Designing a nanobody against a halobacterial carbon-nitrogen hydrolase

Target, a nitrilase-related carbon-nitrogen hydrolase from Halobacteria (possibly one domain of it): MRMRQVATCQFEPAVGDTDSNIASIEKFARDLPDAVEFTVFPELCVTGYDLDIVQTQQFSIPGSMTERLSEVAHATETDLVVGLPEADGDSVYNSLVYISKSGVEATYRKQKLWGDEADQFDAGTTPVTVETSIGTLDYCCVTT

Starting nanobody: EVQLVESGGGLVQAGGSLRLSCVASGINHELDSLAWYRQPPGNERDWVATIHGNMNASADSVKGRFTVSRDNAKNTLYLQMNSLEPEDTATYYCWDYDLEIWGQGTLVTVSS

In silico complex, binder last:
């Protein structure tokens, strides 16, 4: 009997190149063994961690980027946690999105902003708890 | 002919460290998409860690203790294993995702 597994990915994204970053996420998730049902990627991995790029590359949730990521989750049979800058009206958030083949399951907006992040992002105000296939994920208590 | 050659296995006491290496021979390209697997005695081969371009991940059972890395100049994949436990005893194999080949394996034995 094969144990269910989580992969926590270390990733240095191509700054400003979202197509390359998503292709890398898909190839990586596809290459992991079938027992890996849940893959966690770093904050802002879709764009790279560059606060100037975030000003020009932002995504609605749900939207075309999360639909693309949901297609990746479907194709790889792996649920994904992916970091991206979220646009909602005039606000921009540093968001982590839990995505399954069915779409967006939850979104967490970073609550404690550091340094120059406070100039670029609005702070989230809501803790998030998500039920996953491998247990309960509490984003407000997940660090680092 | 292309071969993956693992080395660095041996006998070590619990709490110790080993560094495994995997070198591709007979090819003239960089190693890009690689994994470490291990096969404990009498068991199936289990995933340990994957490195792929600028990405890597490891199984929860070795997270924080094992680190996968690559030296592109030497075309070598590494597995740094720290805080070894007897349950880490296994033959360790590297796998190349693009070539779909396994190495011959290197035995790691961790004594209590």

The site on the target spans a strand (Ala7 to Gln10), a helix (Ser24, Lys27, Phe28, Asp31) and loop residues (Arg2, Gln5, Val6, Phe11, Glu12, Leu32, Pro33, Val36). Numbering is sequential along each chain and follows no antibody scheme. All structures and binding effects here are computed predictions, not measurements. Every substitution is in the binder, and each mutant is made from and compared with the working design, the best so far.

1. In CDR2, Asn54 lies against target Glu12 and hydrogen-bonds to its backbone, while Ala57 rests on target Phe28. What does Asn54Ser + Ala57Gly do? Result: Predicted binding is about the same, and the starting sequence remains the working design. Both new residues only graze the target, and binder Asp98 loses its salt bridge to target Lys27. However, binder Ser58 and Asp60 gain backbone hydrogen bonds to target Thr8 and Val6, so gains and losses may cancel.

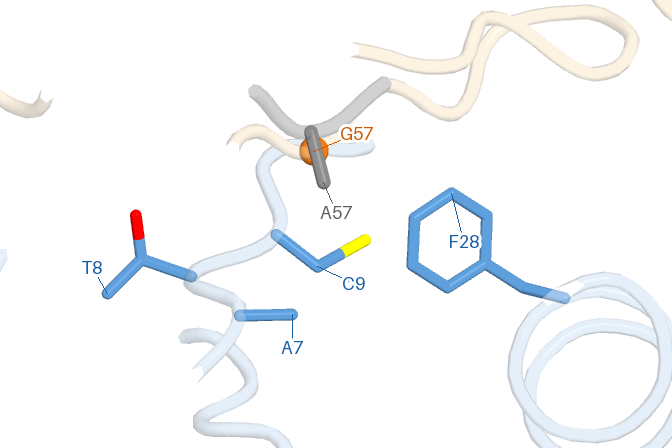
Ala57Gly beside target Ala7, Thr8, Cys9 and Phe28, with the old residue gray, the new one orange and the target blue. The close-ups each come from a single predicted structure, whose polar contacts are dashed; some don't hold up in repeat predictions, and the text doesn't count them.

2. Met55 sits among target Cys9, Phe11, Ser24, Ile25, Phe28 and Phe41. Binder Asp98 pairs with target Lys27, Ser33 brushes target Lys27 and Asp31, and Asp32 has no consistent partner. How does Asp32Tyr + Ser33Lys + Met55Glu + Asp98Asn fare? Result: It ranks lower and cannot be placed reliably on the target. A charge in the largely hydrophobic pocket around position 55 is a plausible cause, though it is not tested alone.

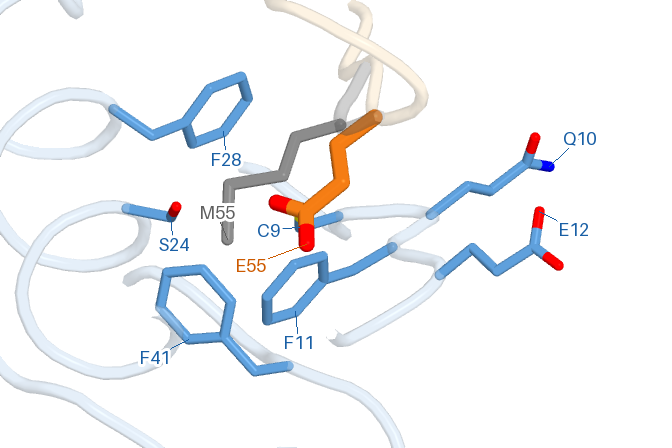
Met55Glu, overlaid on the working design's pose, among target Cys9, Phe11, Ser24, Phe28 and Phe41.

3. His52 in CDR2 lies against target Lys27 and Phe28 and hydrogen-bonds to Asp31, while binder Asn56 pairs backbones with target Gln10. What happens when they change along with Ser33 and Asp98, in Ser33Glu + His52Leu + Asn56His + Asp98Trp? Result: Computed binding goes down, and the binding mode is uncertain. Leucine cannot supply the histidine's hydrogen bond, and Glu33 may repel target Asp31.

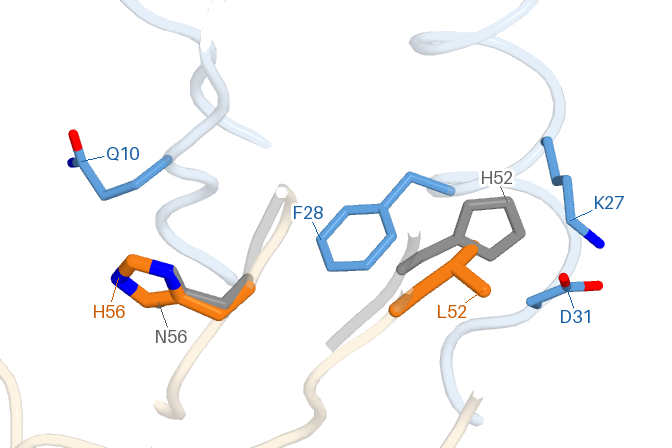
Asn56His + His52Leu with target Gln10, Lys27, Phe28 and Asp31.

4. Thr50 touches target Phe28, on the helix that binder Ser33, His52 and Asp98 also face. What is the effect of Ser33Ala + Thr50Lys + His52Lys + Asp98Ile? Result: The predicted effect is negative, and no dependable complex emerges. Adding lysines while removing an aspartate may put too much positive charge near target Lys27.

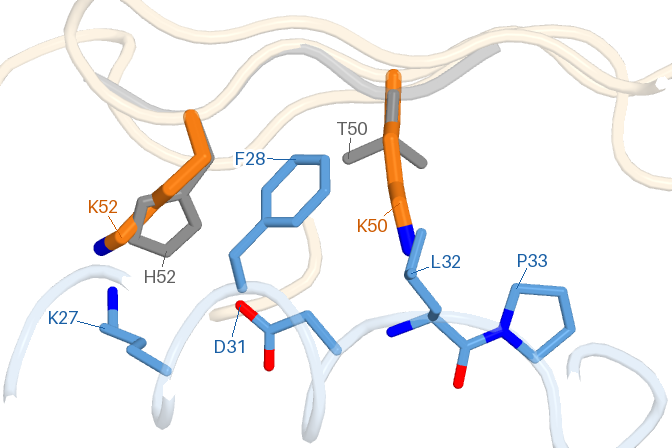
His52Lys + Thr50Lys, overlaid on the working design's pose, near target Lys27, Phe28 and Asp31.

5. Met55, Asn56 and Ala57 cover the target from Gln10 across to Phe28, and Tyr97 in CDR3 hydrogen-bonds to the backbone of target Asp31. How does Met55Val + Asn56Thr + Ala57Val + Tyr97Asn compare? Result: It is a poorer predicted binder, with no settled placement. Short, branched valine may fail to fill the pocket that methionine reaches, although any of the substitutions could contribute.

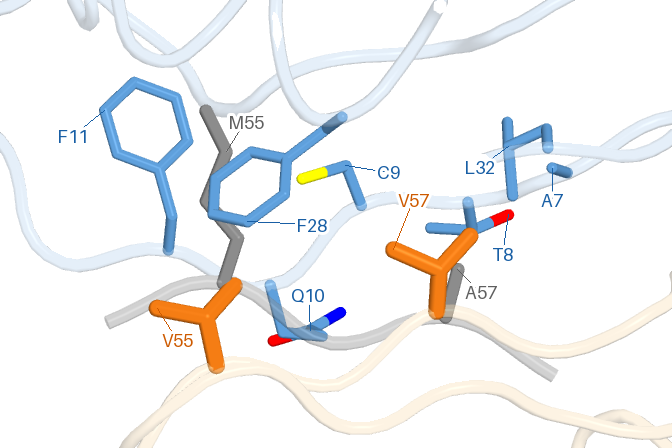
Met55Val + Ala57Val with target Ala7 to Phe11, Phe28 and Leu32.

6. Ser33 and His52 face target Asp31, while Asn54 and Asn56 bond to target Glu12 and Gln10. What follows from Ser33Asn + His52Val + Asn54Ser + Asn56Leu? Result: Predicted binding is weaker. The model is too uncertain to show new contacts, but losing the histidine's bond to Asp31 may be part of the cost.

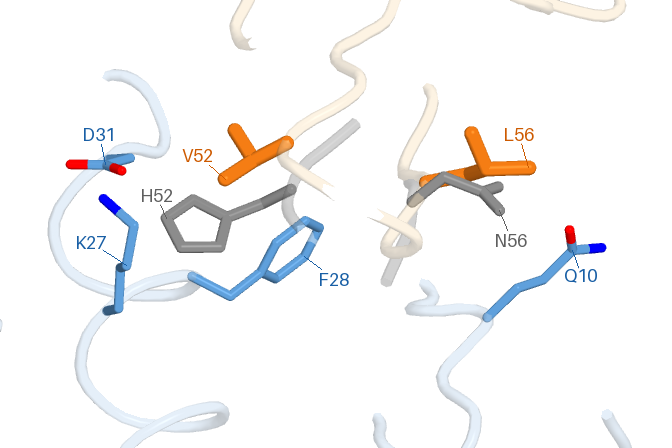
Asn56Leu + His52Val with target Gln10, Lys27, Phe28 and Asp31.

7. Asp32 and Ser33 in CDR1 make little contact, whereas Asn56 meets target Gln10 and Ala57 meets target Phe28. Where does Asp32Glu + Ser33Tyr + Asn56Lys + Ala57Ser rank? Result: It ranks lower, with its position on the target unresolved. Tyrosine may crowd the helix, or serine's hydroxyl may sit poorly beside Phe28.

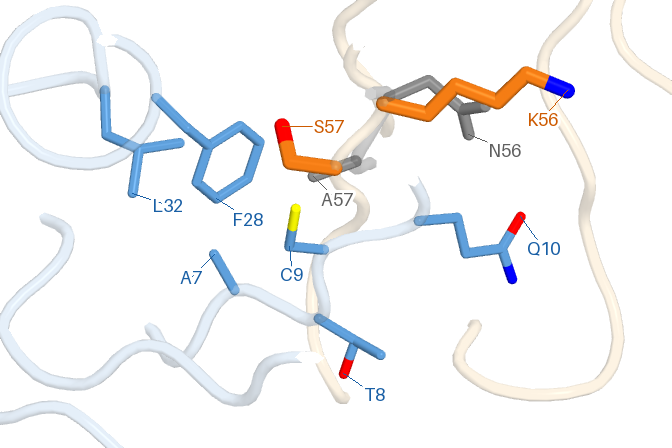
Asn56Lys + Ala57Ser with target Ala7 to Gln10, Phe28 and Leu32.

8. Ser33 and His52 both lie by target Lys27 and Asp31. What does Ser33Tyr + His52Val do without other changes? Result: Computed binding goes down, so the starting sequence is still the working design. No reliable complex is predicted. This part of the helix appears to prefer the original polar pair, though added bulk at 33 and a lost hydrogen bond at 52 cannot be told apart as causes.

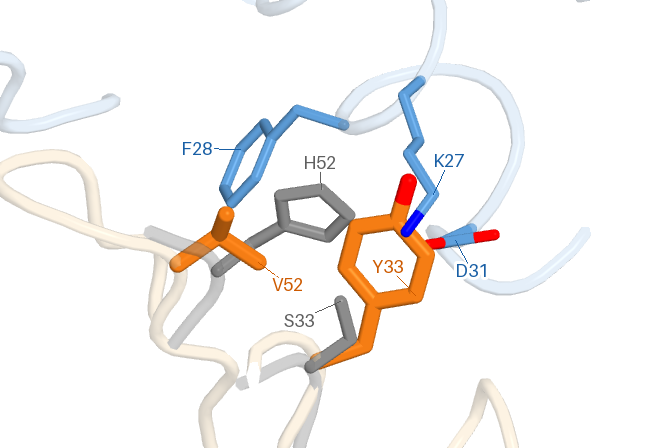
His52Val + Ser33Tyr, overlaid on the working design's pose, beside target Lys27, Phe28 and Asp31.

9. Asn56 leans on target Gln10 as well as bonding to its backbone, and Ala57 touches target Phe28. What comes of Asn56Ile + Ala57Gly? Result: Predicted binding is much stronger, and this becomes the working design. Ile56 keeps the backbone bond, and Gly57 only skims target Thr8, Cys9 and Phe28. Framework Trp47 gains a backbone hydrogen bond to target Gln5 and contact with Ala7, and binder Asp32 forms a salt bridge with target Lys27. Some contact with target Glu12 and Cys9 is lost. Glycine may let the binder settle along the strand, but it brings no net gain in mutant 1, so it cannot take the credit alone.

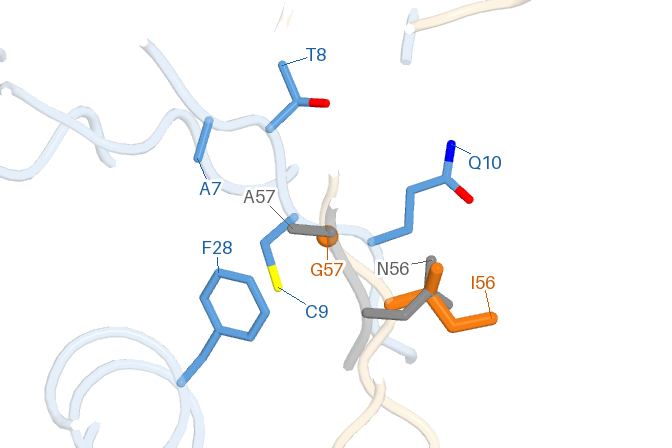
Asn56Ile + Ala57Gly with target Ala7 to Gln10 and Phe28.

10. Ile56 holds target Gln10 through its backbone, and Tyr97 rests on target Asp31. How does Ile56Lys + Tyr97Thr fare? Result: It ranks higher, and both substitutions are carried forward. The new residues keep those contacts, and binder Ser33 gains a hydrogen bond to Asp31. The Asp32 salt bridge and some His52 packing are lost. The smaller threonine may let Ser33 approach the helix, while lysine may suit an exposed position better than isoleucine.

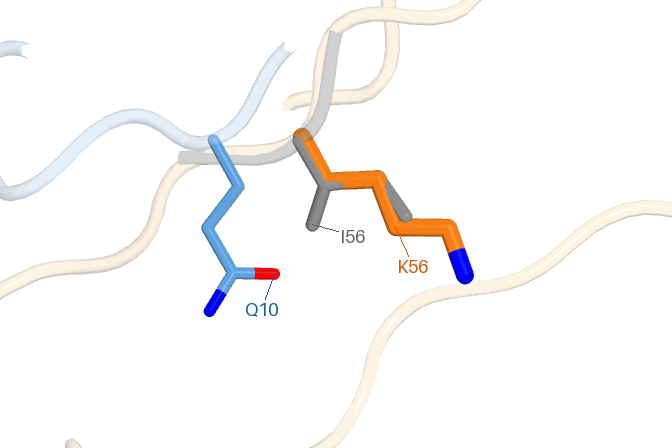
Ile56Lys beside target Gln10.

11. Ser33 now hydrogen-bonds to target Asp31, and Lys56 pairs backbones with target Gln10. What is the effect of Ser33Lys + Lys56Met? Result: The predicted effect is strongly negative. Met56 keeps the backbone bond and Lys33 makes a salt bridge with Asp31, but binder His52 loses its hydrogen bond to that residue. The new charge pair may displace a more useful arrangement, and removing Lys56 may also cost something.

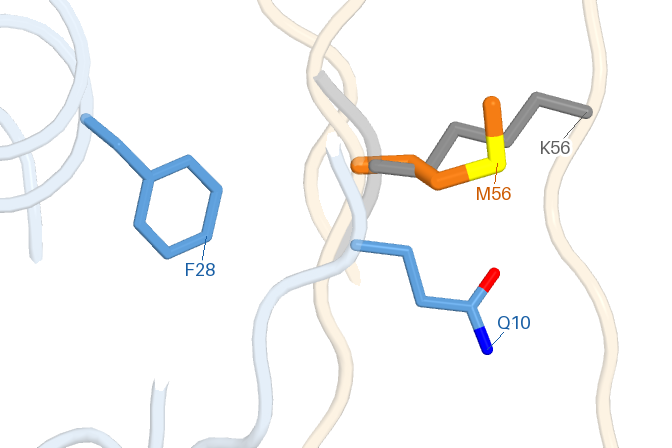
Lys56Met with target Gln10 and Phe28.

12. Thr50 and Met55 both contact target Phe28, Lys56 bonds to target Gln10, and Gly57 lies close to the strand. How does Thr50Trp + Met55Leu + Lys56Arg + Gly57Arg compare? Result: It is a far poorer predicted binder and finds no trustworthy orientation. Tryptophan and arginine at 50 and 57 probably need more room than the surface around Phe28 allows.

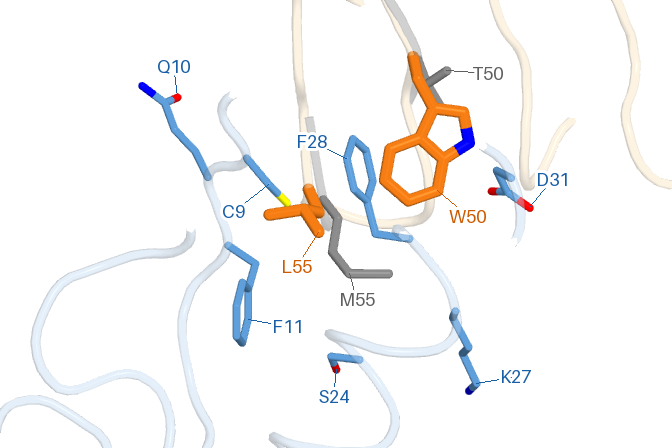
Met55Leu + Thr50Trp, overlaid on the working design's pose, near target Phe11, Ser24, Lys27 and Phe28.

13. Asn54 now only brushes target Gln10, Phe11 and Glu12, next to the backbone bond made by Lys56. What does Asn54Tyr + Lys56Trp do? Result: Computed binding goes down sharply. Tyr54 makes little contact, while Trp56 keeps the backbone bond and adds packing against Gln10. Binder Met55 regains target Cys9, but Trp47 loses its bond to target Gln5. The large rings may shift the binder enough to loosen the other end of the strand.

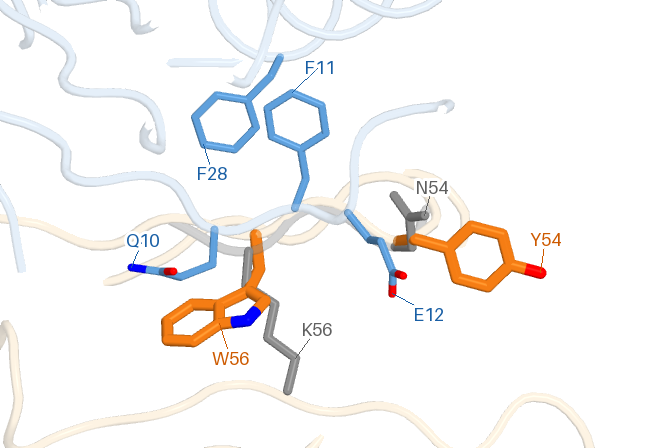
Lys56Trp + Asn54Tyr with target Gln10, Phe11, Glu12 and Phe28.

14. Lys56 pairs with target Gln10, and Gly57 sits just off target Thr8, Cys9 and Phe28. What follows from Lys56Tyr + Gly57Met? Result: Predicted binding is much weaker, and mutant 10 remains the working design. The complex cannot be modelled with confidence. As in mutant 12, a long side chain at 57 may not fit between strand and helix.

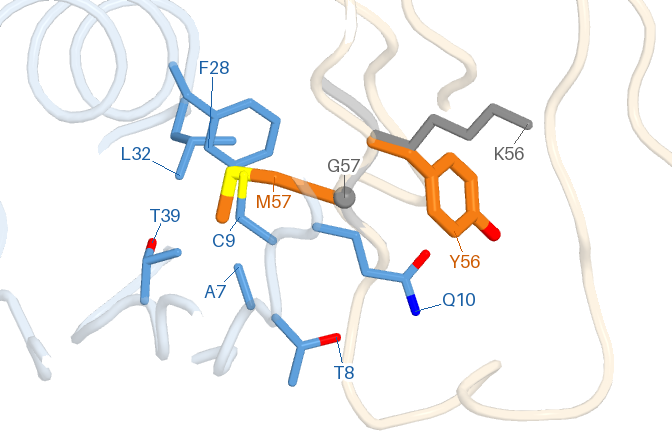
Gly57Met + Lys56Tyr, overlaid on the working design's pose, near target Ala7 to Gln10, Phe28 and Leu32.

15. Ser58 pairs backbones with target Thr8, and Ala59 grazes target Gln5 and Val6. Binder Asn28 and Asp98 have no regular partner in the working design. Where does Asn28Ser + Ser58Tyr + Ala59Val + Asp98Asn rank? Result: It ranks higher and becomes the working design. Tyr58 keeps the backbone bond, Val59 now presses against Gln5, and Ser28 and Asn98 still make no lasting contact. Valine's extra reach is a plausible contributor, though it is not isolated.

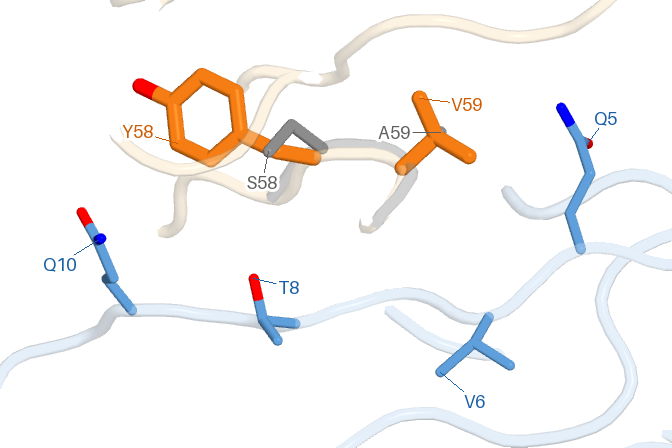
Ser58Tyr + Ala59Val with target Gln5, Val6, Thr8 and Gln10.

16. Tyr58 bonds to target Thr8, and Val59 rests on target Gln5. What is the effect of Tyr58Ser + Val59Met? Result: Computed binding goes down, and neither substitution is kept. The backbone bond survives, but Met59 only skims Gln5 and Val6. Compact valine may fit better than flexible methionine, or the tyrosine may help in a way the contacts do not reveal.

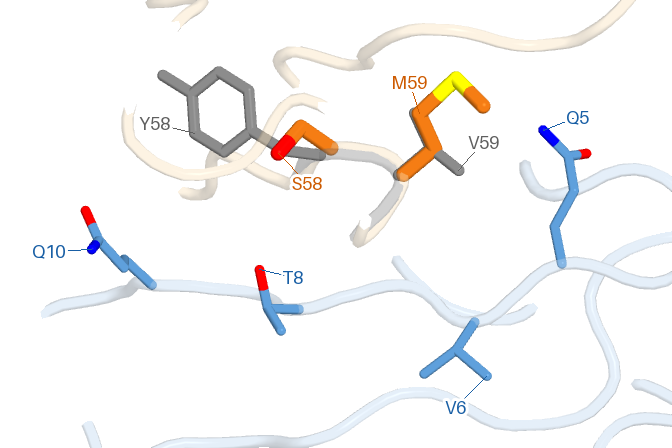
Tyr58Ser + Val59Met with target Gln5, Val6, Thr8 and Gln10.

The best design overall is mutant 15, which differs from the start by Asn28Ser + Asn56Lys + Ala57Gly + Ser58Tyr + Ala59Val + Tyr97Thr + Asp98Asn. It is a far better predicted binder than the starting nanobody, and its interface is modelled with confidence.

Final sequence: EVQLVESGGGLVQAGGSLRLSCVASGISHELDSLAWYRQPPGNERDWVATIHGNMKGYVDSVKGRFTVSRDNAKNTLYLQMNSLEPEDTATYYCWDTNLEIWGQGTLVTVSS

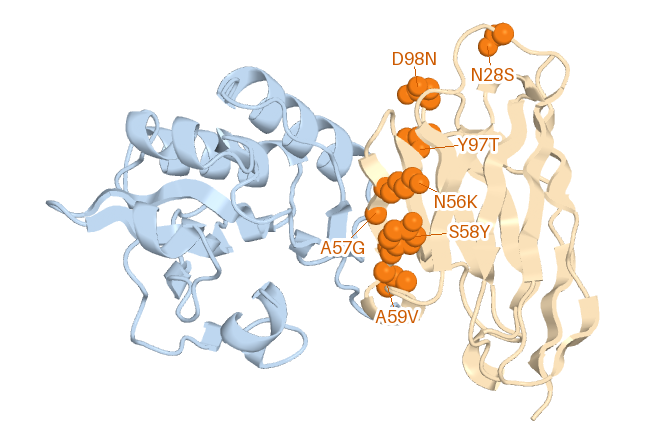
The whole final complex, with the target pale blue, the binder pale orange and side chains that differ from the start as orange spheres.

The predictions favor a binder that runs along the target's strand backbone to backbone, with binder positions 56, 58 and 60 bonded to target Gln10, Thr8 and Val6. The best combination there is Lys56, Gly57, Tyr58 and Val59, although each arrived with other substitutions. The framework extends this contact: binder Glu44 and Asp46 form salt bridges with target Arg2, and Trp47 bonds to target Gln5 while covering Ala7, Leu32, Pro33 and Val36.

On the helix side, the predictions favor a flexible hydrophobic Met55 against target Phe11, Ser24 and Phe28, with a small Thr50 alongside. Target Asp31 is best served by hydrogen bonds from binder Ser33 and His52, with Thr97 resting against it. Mutants that put charge or bulk at 33 or 50, replace His52 or Met55, place an aromatic at 56 or exceed alanine's size at 57 all rank lower. Those changes are best avoided, bearing in mind that each was tested only in combination.